# Tuning a nanobody's loops against a bacterial receiver domain

The target is a cyclic-phosphate processing receiver domain-containing protein from the bacterial family Paenibacillaceae, and the sequence used may be just one domain of it.

Target sequence: MYLFMDDYRPCPPGFKLARDADECLLLLHENPISILSLDYDLGPGQPTGKDVAAAIAGKRLYPREIYLHSSSPEGRRAMYELLYANKPEGVTVHNGPIPEERMREIRKGSER

The site lies on two helical stretches of the target. One carries Ala21, Asp22, Leu25, Leu26 and His29, and the other Asp51, Val52, Ala54, Ala55 and Lys59, with Pro47 and Leu61 in adjoining loops. It thus mixes hydrophobic side chains with polar and charged ones.

The binder was a nanobody of 123 residues, numbered here sequentially along the chain and not by an antibody scheme.

Starting sequence: QVQLVESGGGLVQAGGSLRLSCAASGRTSLINAMAWFRQAPGKEREFVAAVDDGGSTEYADSVKGRFTISRDNAKNTVFLQMNSLKPEDTAVYYCAARLLPLSLSEAENYSYWGQGTQVTVSS

Computed backbone of the complex, before any changes:
Amino acid sequence: MYLFMDDYRPCPPGFKLARDADECLLLLHENPISILSLDYDLGPGQPTGKDVAAAIAGKRLYPREIYLHSSSPEGRRAMYELLYANKPEGVTVHNGPIPEERMREIRKGSER
Amino acid sequence: QVQLVESGGGLVQAGGSLRLSCAASGRTSLINAMAWFRQAPGKEREFVAAVDDGGSTEYADSVKGRFTISRDNAKNTVFLQMNSLKPEDTAVYYCAARLLPLSLSEAENYSYWGQGTQVTVSS
């Protein structure tokens, strides 16, 4: 399963959407997630993607790959440093969004 | 996903003691912290005490030295030992739980709530 956490962006084809932090954690706990893409800013008064990253690390909920699609450079760096420092063997943490070519490949796979 | 059930409330004379319990069920392995809040008639809900999964605790100033929060991780149960009770402690006491490592004292940080248990302290 591919998981996309964002409070306002459309969910990319081939992904499951989490609109908030709790939903993201529940889906990570309940499902074998191979790709997770996190946003930092989840709206006013809400937890951030850094809080989700802390929960992933603390509860050992790492998927195989993590991408960060935040437009906030400081938010992205905070998530990256926390996730990378605590990552298990075999996990890849990318300091950026899913590359466009890979997004196209995922979409093609979901259309079949 | 997480259900909370409070027990142990009741009527007690000033200076007395009560012990509240809160049992969690469901996705309890995701719980980062559990807390007690209380609400007296005509007042806003206020923080009482909390404990996180690392054992760190926090108390409201009004209950420090009189109340003790503890957690039995094996049973996913949190307790509030209330000693030296005052009429001002009269309230409905709510158990709360959260999944994220946020500030312990803010009600907005808690996603799961029990039904509440009445505590009445008579003078």

Nothing was measured in the laboratory: every structure and every effect on binding is a computational prediction. Each design was made from the best one so far, called the working design, and compared with it. Changes always refer to nanobody residues. The starting nanobody could not be placed on the target with confidence.

## The nanobody's CDR1 and CDR3 loops

S29D+Y112M was predicted to weaken binding. It put a negative charge in CDR1 and replaced an aromatic ring at the end of CDR3 with a flexible chain. Neither this design nor the start had a reliable pose, so no contact could be blamed, and the starting sequence remained the working design.

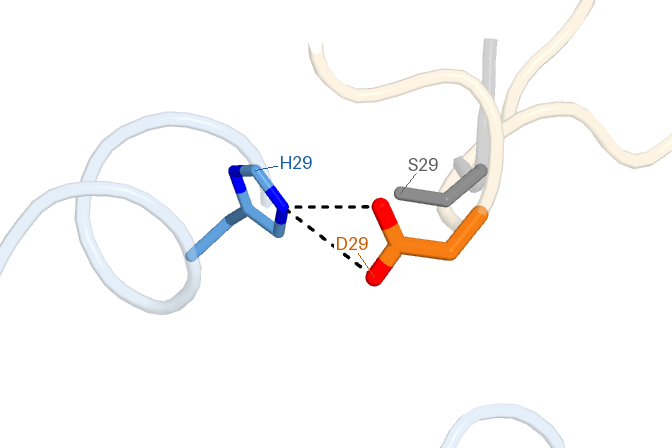
S29D is shown near the target's His29, with the old side chain in gray, the new one in orange and target residues in blue. Dashes in these pictures mark polar contacts in a single prediction; some don't hold up in repeat predictions, and the text doesn't count them.

With L100F+A107L, predicted affinity was lower. Both changes added hydrophobic bulk to CDR3. Larger side chains generally help only where there is room for them, but with the placement still uncertain, the fit of neither could be judged, and the pair was dropped.

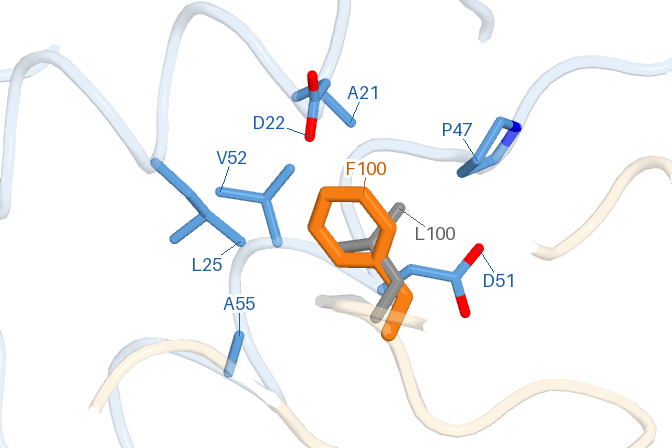
L100F is shown among target residues including Ala21, Leu25, Pro47, Asp51 and Val52.

Y112F alone was computed to be unfavorable. This CDR3 change kept the ring and removed only its hydroxyl group. The model offered no dependable contacts to explain the result, and Tyr112 stayed.

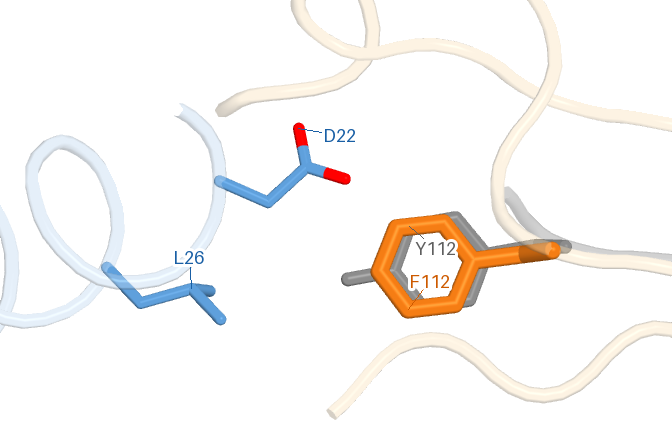
Y112F is shown with the target's Asp22 and Leu26.

R27K+L30N lowered predicted affinity. In CDR1, lysine preserved the positive charge of arginine, while asparagine made a hydrophobic position polar. The binding geometry remained unresolved, the two effects could not be separated, and neither change was kept.

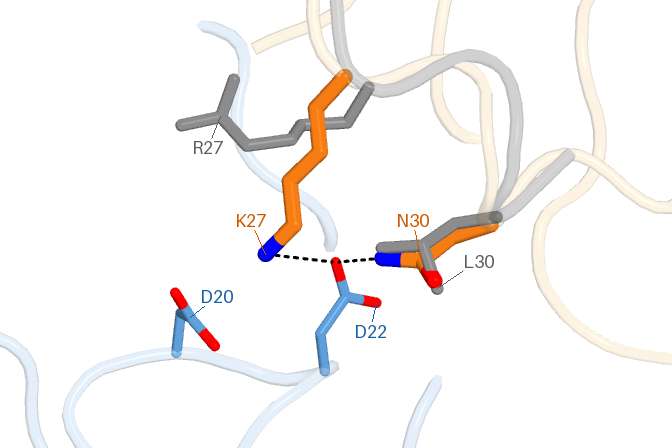
R27K+L30N is shown near the target's Asp20 and Asp22, with the old binder laid onto the new pose.

L102H was predicted to weaken binding. It exchanged a hydrophobic CDR3 side chain for a polar ring. No trustworthy pose showed what either residue touched, and the working design retained leucine.

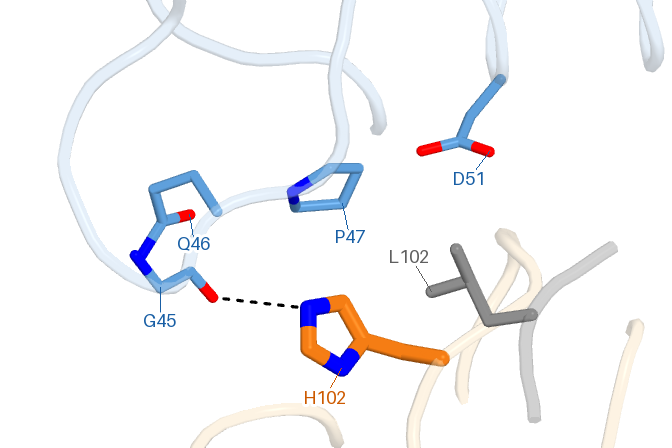
L102H is shown with the target's Gly45, Gln46, Pro47 and Asp51.

For L30F, the computed effect was unfavorable. This CDR1 position stayed hydrophobic but became larger and flatter. The nanobody still had no settled placement, leaving the cause unclear, and the change was set aside.

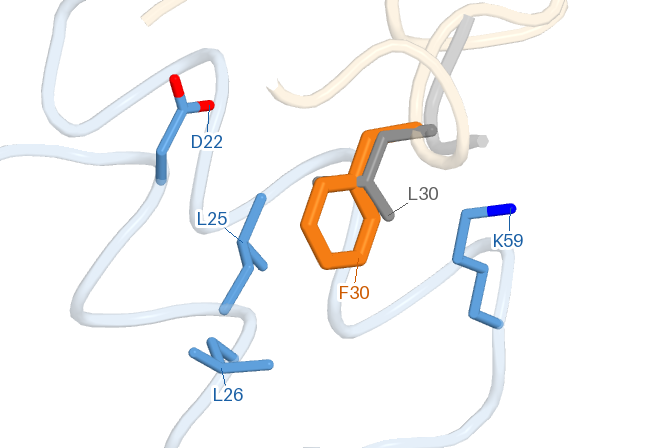
L30F is shown with the target's Asp22, Leu25, Leu26 and Lys59, with the old binder laid onto the new pose.

P101K left predicted affinity about the same. Replacing a rigid proline with a long, positively charged lysine was a substantial chemical change in CDR3, yet the pose was as uncertain as before. With nothing gained, Pro101 remained.

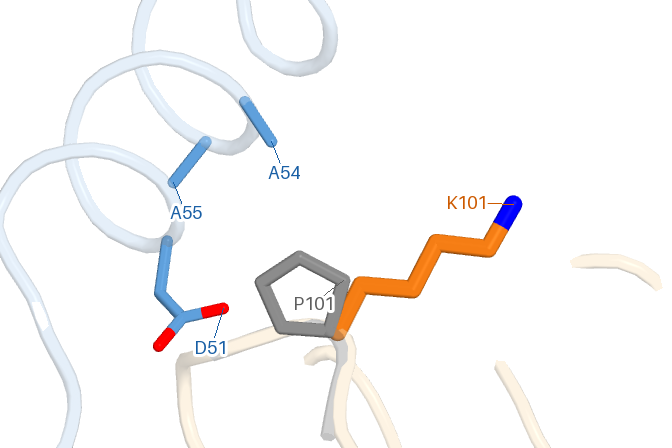
P101K is shown with the target's Asp51, Ala54 and Ala55.

S103P was predicted to strengthen binding, and this became the working design. The nanobody could now be placed with confidence, although Pro103 itself made no consistent contact with the target. Proline restricts the backbone, so it may have held CDR3 in a shape that presented the neighboring residues to the site. A residue can matter through loop shape without touching the target.

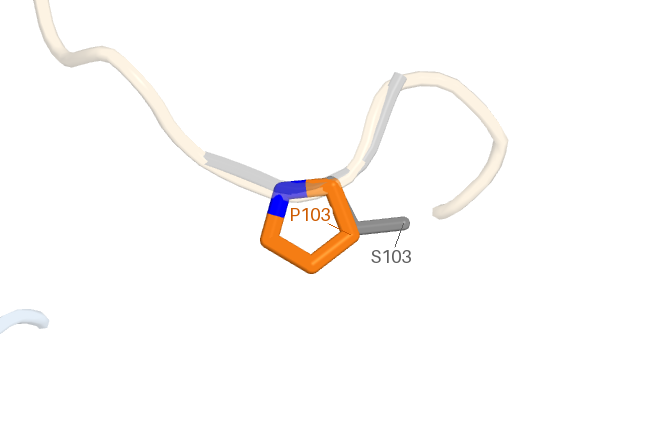
S103P is shown in close-up, with no target residue near enough to be drawn.

## The target helix around Leu25 and Leu26

With L99F, predicted affinity was higher, and the change was carried forward. In CDR3, Leu99 had rested against the target's Asp22 alone. Phe99 kept that contact and reached the target's Leu25 and Leu26, while the nanobody's Leu100 lost its contact with Leu25. The broad ring probably covered these hydrophobic side chains, which leucine at the same position had not reached.

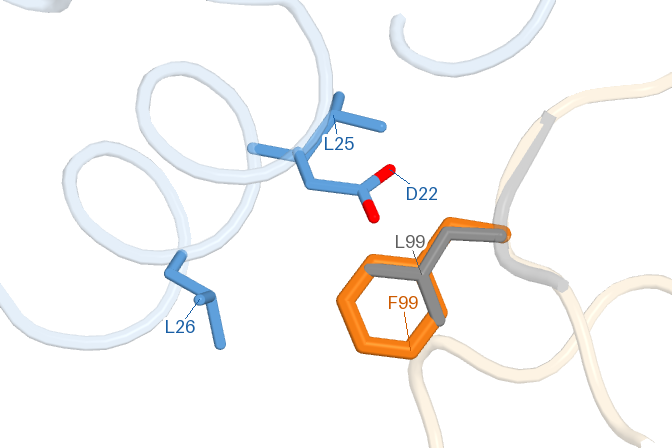
L99F is shown with the target's Asp22, Leu25 and Leu26.

R27P+L30I+E108R was computed to be strongly favorable and gave the next working design. In CDR1, Arg27 had lain against the target's Leu26 and Glu30, forming a salt bridge with the latter. Pro27 kept only the Leu26 contact. Ile30 preserved the packing of Leu30 against the target's Leu26 and His29 and extended it to Leu61.

In CDR3, position 108 made no lasting target contact as either glutamate or arginine, but Leu100 regained the target's Leu25. A stiffer CDR1 with better hydrophobic packing could explain the gain, although no one of the three changes can be credited with it. The salt bridge, at least, was dispensable in this combination.

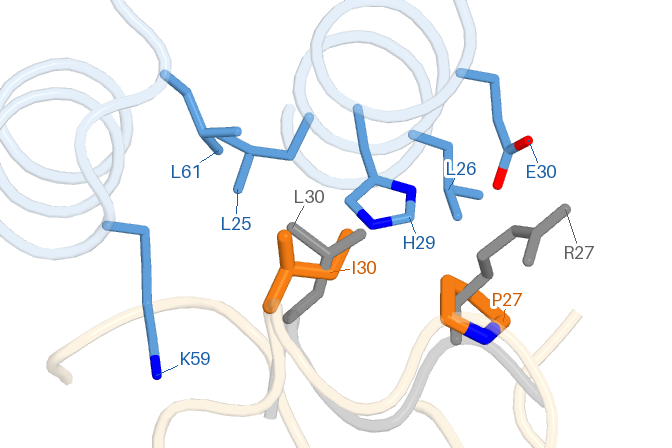
R27P and L30I are shown with target residues including Leu26, His29, Glu30 and Leu61.

F99M was predicted to weaken binding greatly, so Phe99 stayed. Methionine still touched the target's Asp22 and Leu25 but no longer reached Leu26. The loss spread to CDR1, where Pro27 came off the target's Leu26 and Ile30 off Leu61. Hydrophobicity alone was apparently not enough here, and a rigid ring may have helped to seat both loops against the helix.

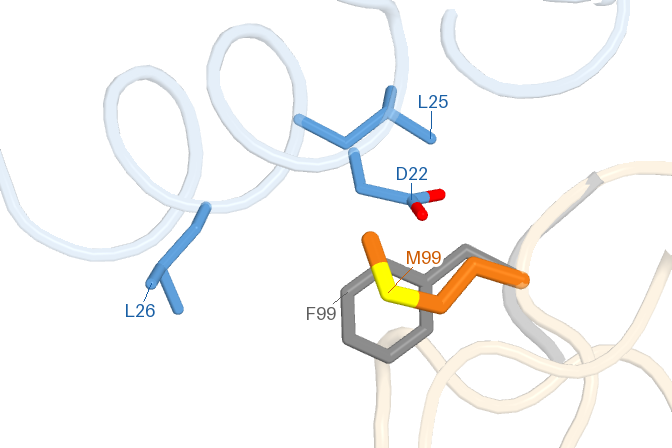
F99M is shown with the target's Asp22, Leu25 and Leu26.

For F99L+P101I+L102Y, predicted affinity was much lower, and the design was discarded. In the working design, Phe99 covered the target's Asp22, Leu25 and Leu26, Pro101 met Ala54, and Leu102 lay against Asp51. This short run of CDR3 therefore spanned both helices. After the changes, no reliable pose remained. Losing the ring, releasing the proline's constraint and enlarging residue 102 could each have contributed.

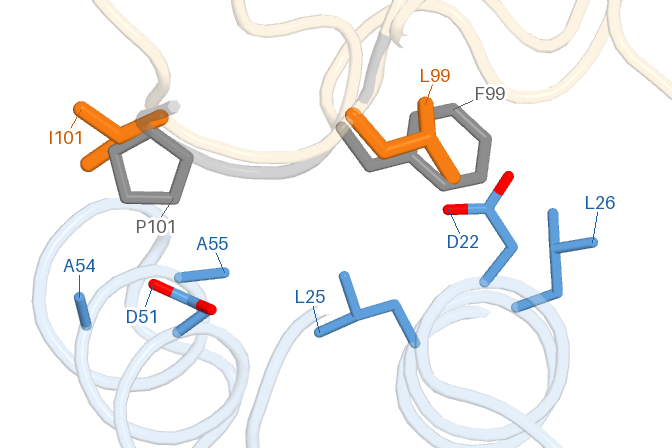
F99L and P101I are shown with the target's Asp22, Leu25, Leu26, Asp51, Ala54 and Ala55.

R98N+Y112F raised predicted affinity, and both changes entered the working design. At the base of CDR3, neither Arg98 nor Asn98 made a steady target contact. Tyr112 had only grazed the target's Asp22 and Leu26, and Phe112 had no persistent contact at all, so the contacts did not explain the gain. Y112F had been computed to be unfavorable in the starting sequence. Either R98N supplied the benefit, or the effect of Y112F depended on the residues around it.

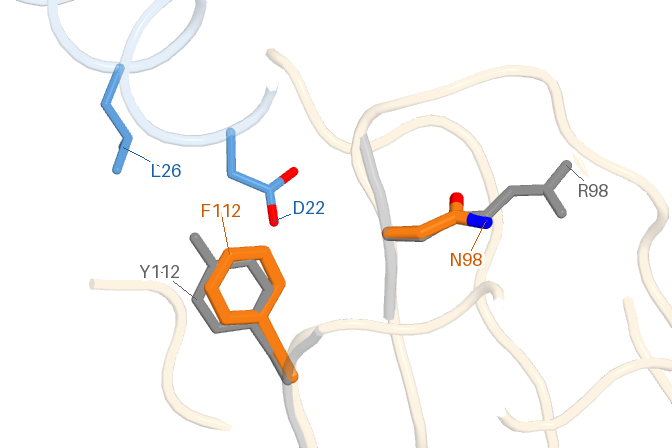
R98N+Y112F is shown with the target's Asp22 and Leu26.

F99Y was computed to be roughly neutral and was not adopted. Tyr99 packed against the target's Asp22 and Leu25 but not Leu26, which the nanobody's Ile30 also lost. Meanwhile, the nanobody's Gln1 picked up Leu26 and its Phe112 picked up Asp22, possibly offsetting those losses. Methionine had made the same direct contacts as tyrosine with a far poorer prediction, which suggests that the aromatic shape mattered more than the Leu26 contact itself.

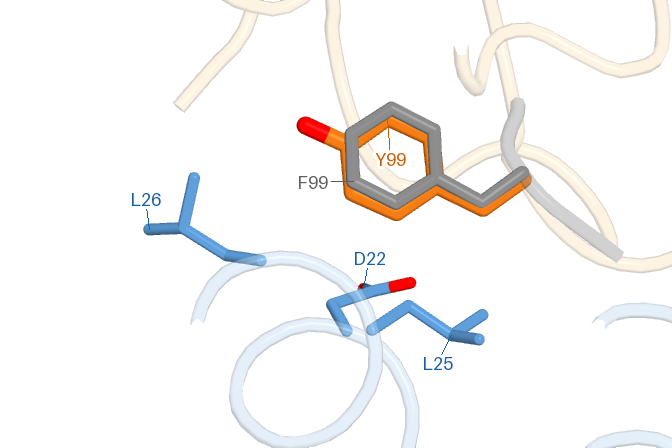
F99Y is shown with the target's Asp22, Leu25 and Leu26.

## The target's His29 and Lys59

S29N+I30F was predicted to weaken binding severely and was rejected. In the working design's CDR1, Ser29 formed a hydrogen bond to the target's His29 and a backbone hydrogen bond to Lys59. Ile30 nestled among the target's Leu25, Leu26, His29 and Leu61. With both side chains enlarged, the nanobody could no longer be placed confidently. Crowding is a plausible cause, consistent with the earlier result for L30F, though the share due to each change is unknown.

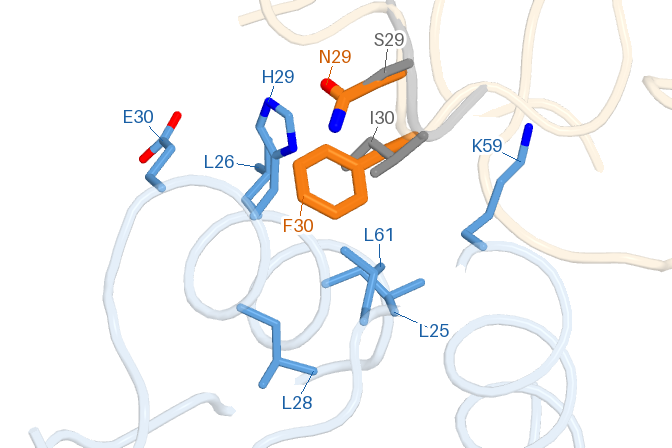
S29N+I30F is shown with target residues including Leu25, Leu26, His29, Lys59 and Leu61, with the variant laid onto the earlier design's pose.

S29I+I30V brought a large fall in predicted affinity, leaving the working design as it was. Ile29 touched the target's His29, but the hydrogen bonds that Ser29 had made to His29 and Lys59 were gone. Val30, one carbon smaller than isoleucine, kept only His29 and lost the target's Leu25, Leu26 and Leu61. In CDR3, Leu100 also lost the target's Val52. The pair seems to have removed both polar anchoring and hydrophobic filling from CDR1.

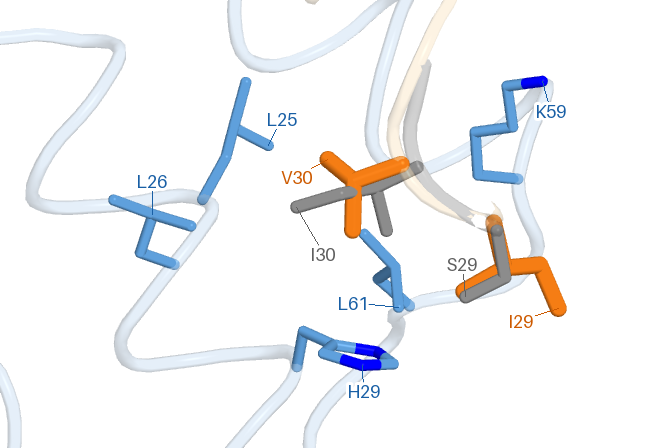
S29I+I30V is shown with the target's Leu25, Leu26, His29, Lys59 and Leu61.

D53S was computed to be highly unfavorable, and Asp53 was retained. This CDR2 residue had formed a salt bridge with the target's Lys59, whereas the shorter, uncharged serine scarcely reached the lysine. The backbone hydrogen bond between the nanobody's Ser29 and Lys59 disappeared too. Because this was a single change, it pointed directly to the aspartate, which probably held Lys59 where CDR1 could also engage it.

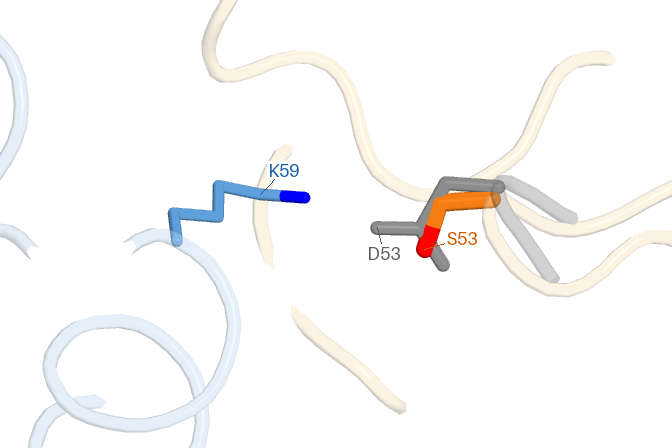
D53S is shown with the target's Lys59.

## The whole interface

The best design overall carried R27P+L30I+R98N+L99F+S103P+E108R+Y112F. Its predicted affinity was much higher than that of the start, and its interface was modelled with confidence.

Final sequence: QVQLVESGGGLVQAGGSLRLSCAASGPTSIINAMAWFRQAPGKEREFVAAVDDGGSTEYADSVKGRFTISRDNAKNTVFLQMNSLKPEDTAVYYCAANFLPLPLSEARNYSFWGQGTQVTVSS

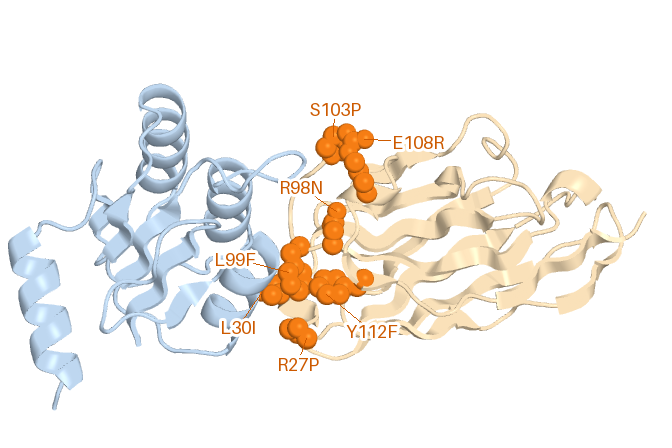
The whole final complex is shown with the target in pale blue, the binder in pale orange and the side chains that differ from the start as orange spheres.

The predictions favor a binder that covers the target's Leu25 and Leu26 from both CDR1 and CDR3. Nanobody position 99 was best served by an aromatic ring, with phenylalanine and tyrosine about equal. Position 30 suited a medium-sized aliphatic side chain, with isoleucine reaching the target's His29 and Leu61 as well, and Pro27 rested on Leu26. Leu100 sat among the target's Ala21, Leu25, Pro47, Asp51 and Val52, while Pro101 and Leu102 met Ala54 and Asp51. Behind them, the predictions favor proline at 103, probably for loop shape.

Around that packing, they favor well-placed polar groups. Above all, the target's Lys59 called for a negative charge at nanobody position 53, accompanied by backbone hydrogen bonds from Ser29 and Ile31. The small, polar Ser29 also bonded to the target's His29, and Ser111 to the target's Asp22.

The predictions argue against removing the charge at 53, replacing the ring at 99 with an aliphatic or flexible chain, and putting phenylalanine at 30 or histidine at 102. Larger residues at 29, valine or asparagine at 30 and bulkier residues at 100 to 102 also call for caution, though most of that evidence came from combined changes or uncertain poses.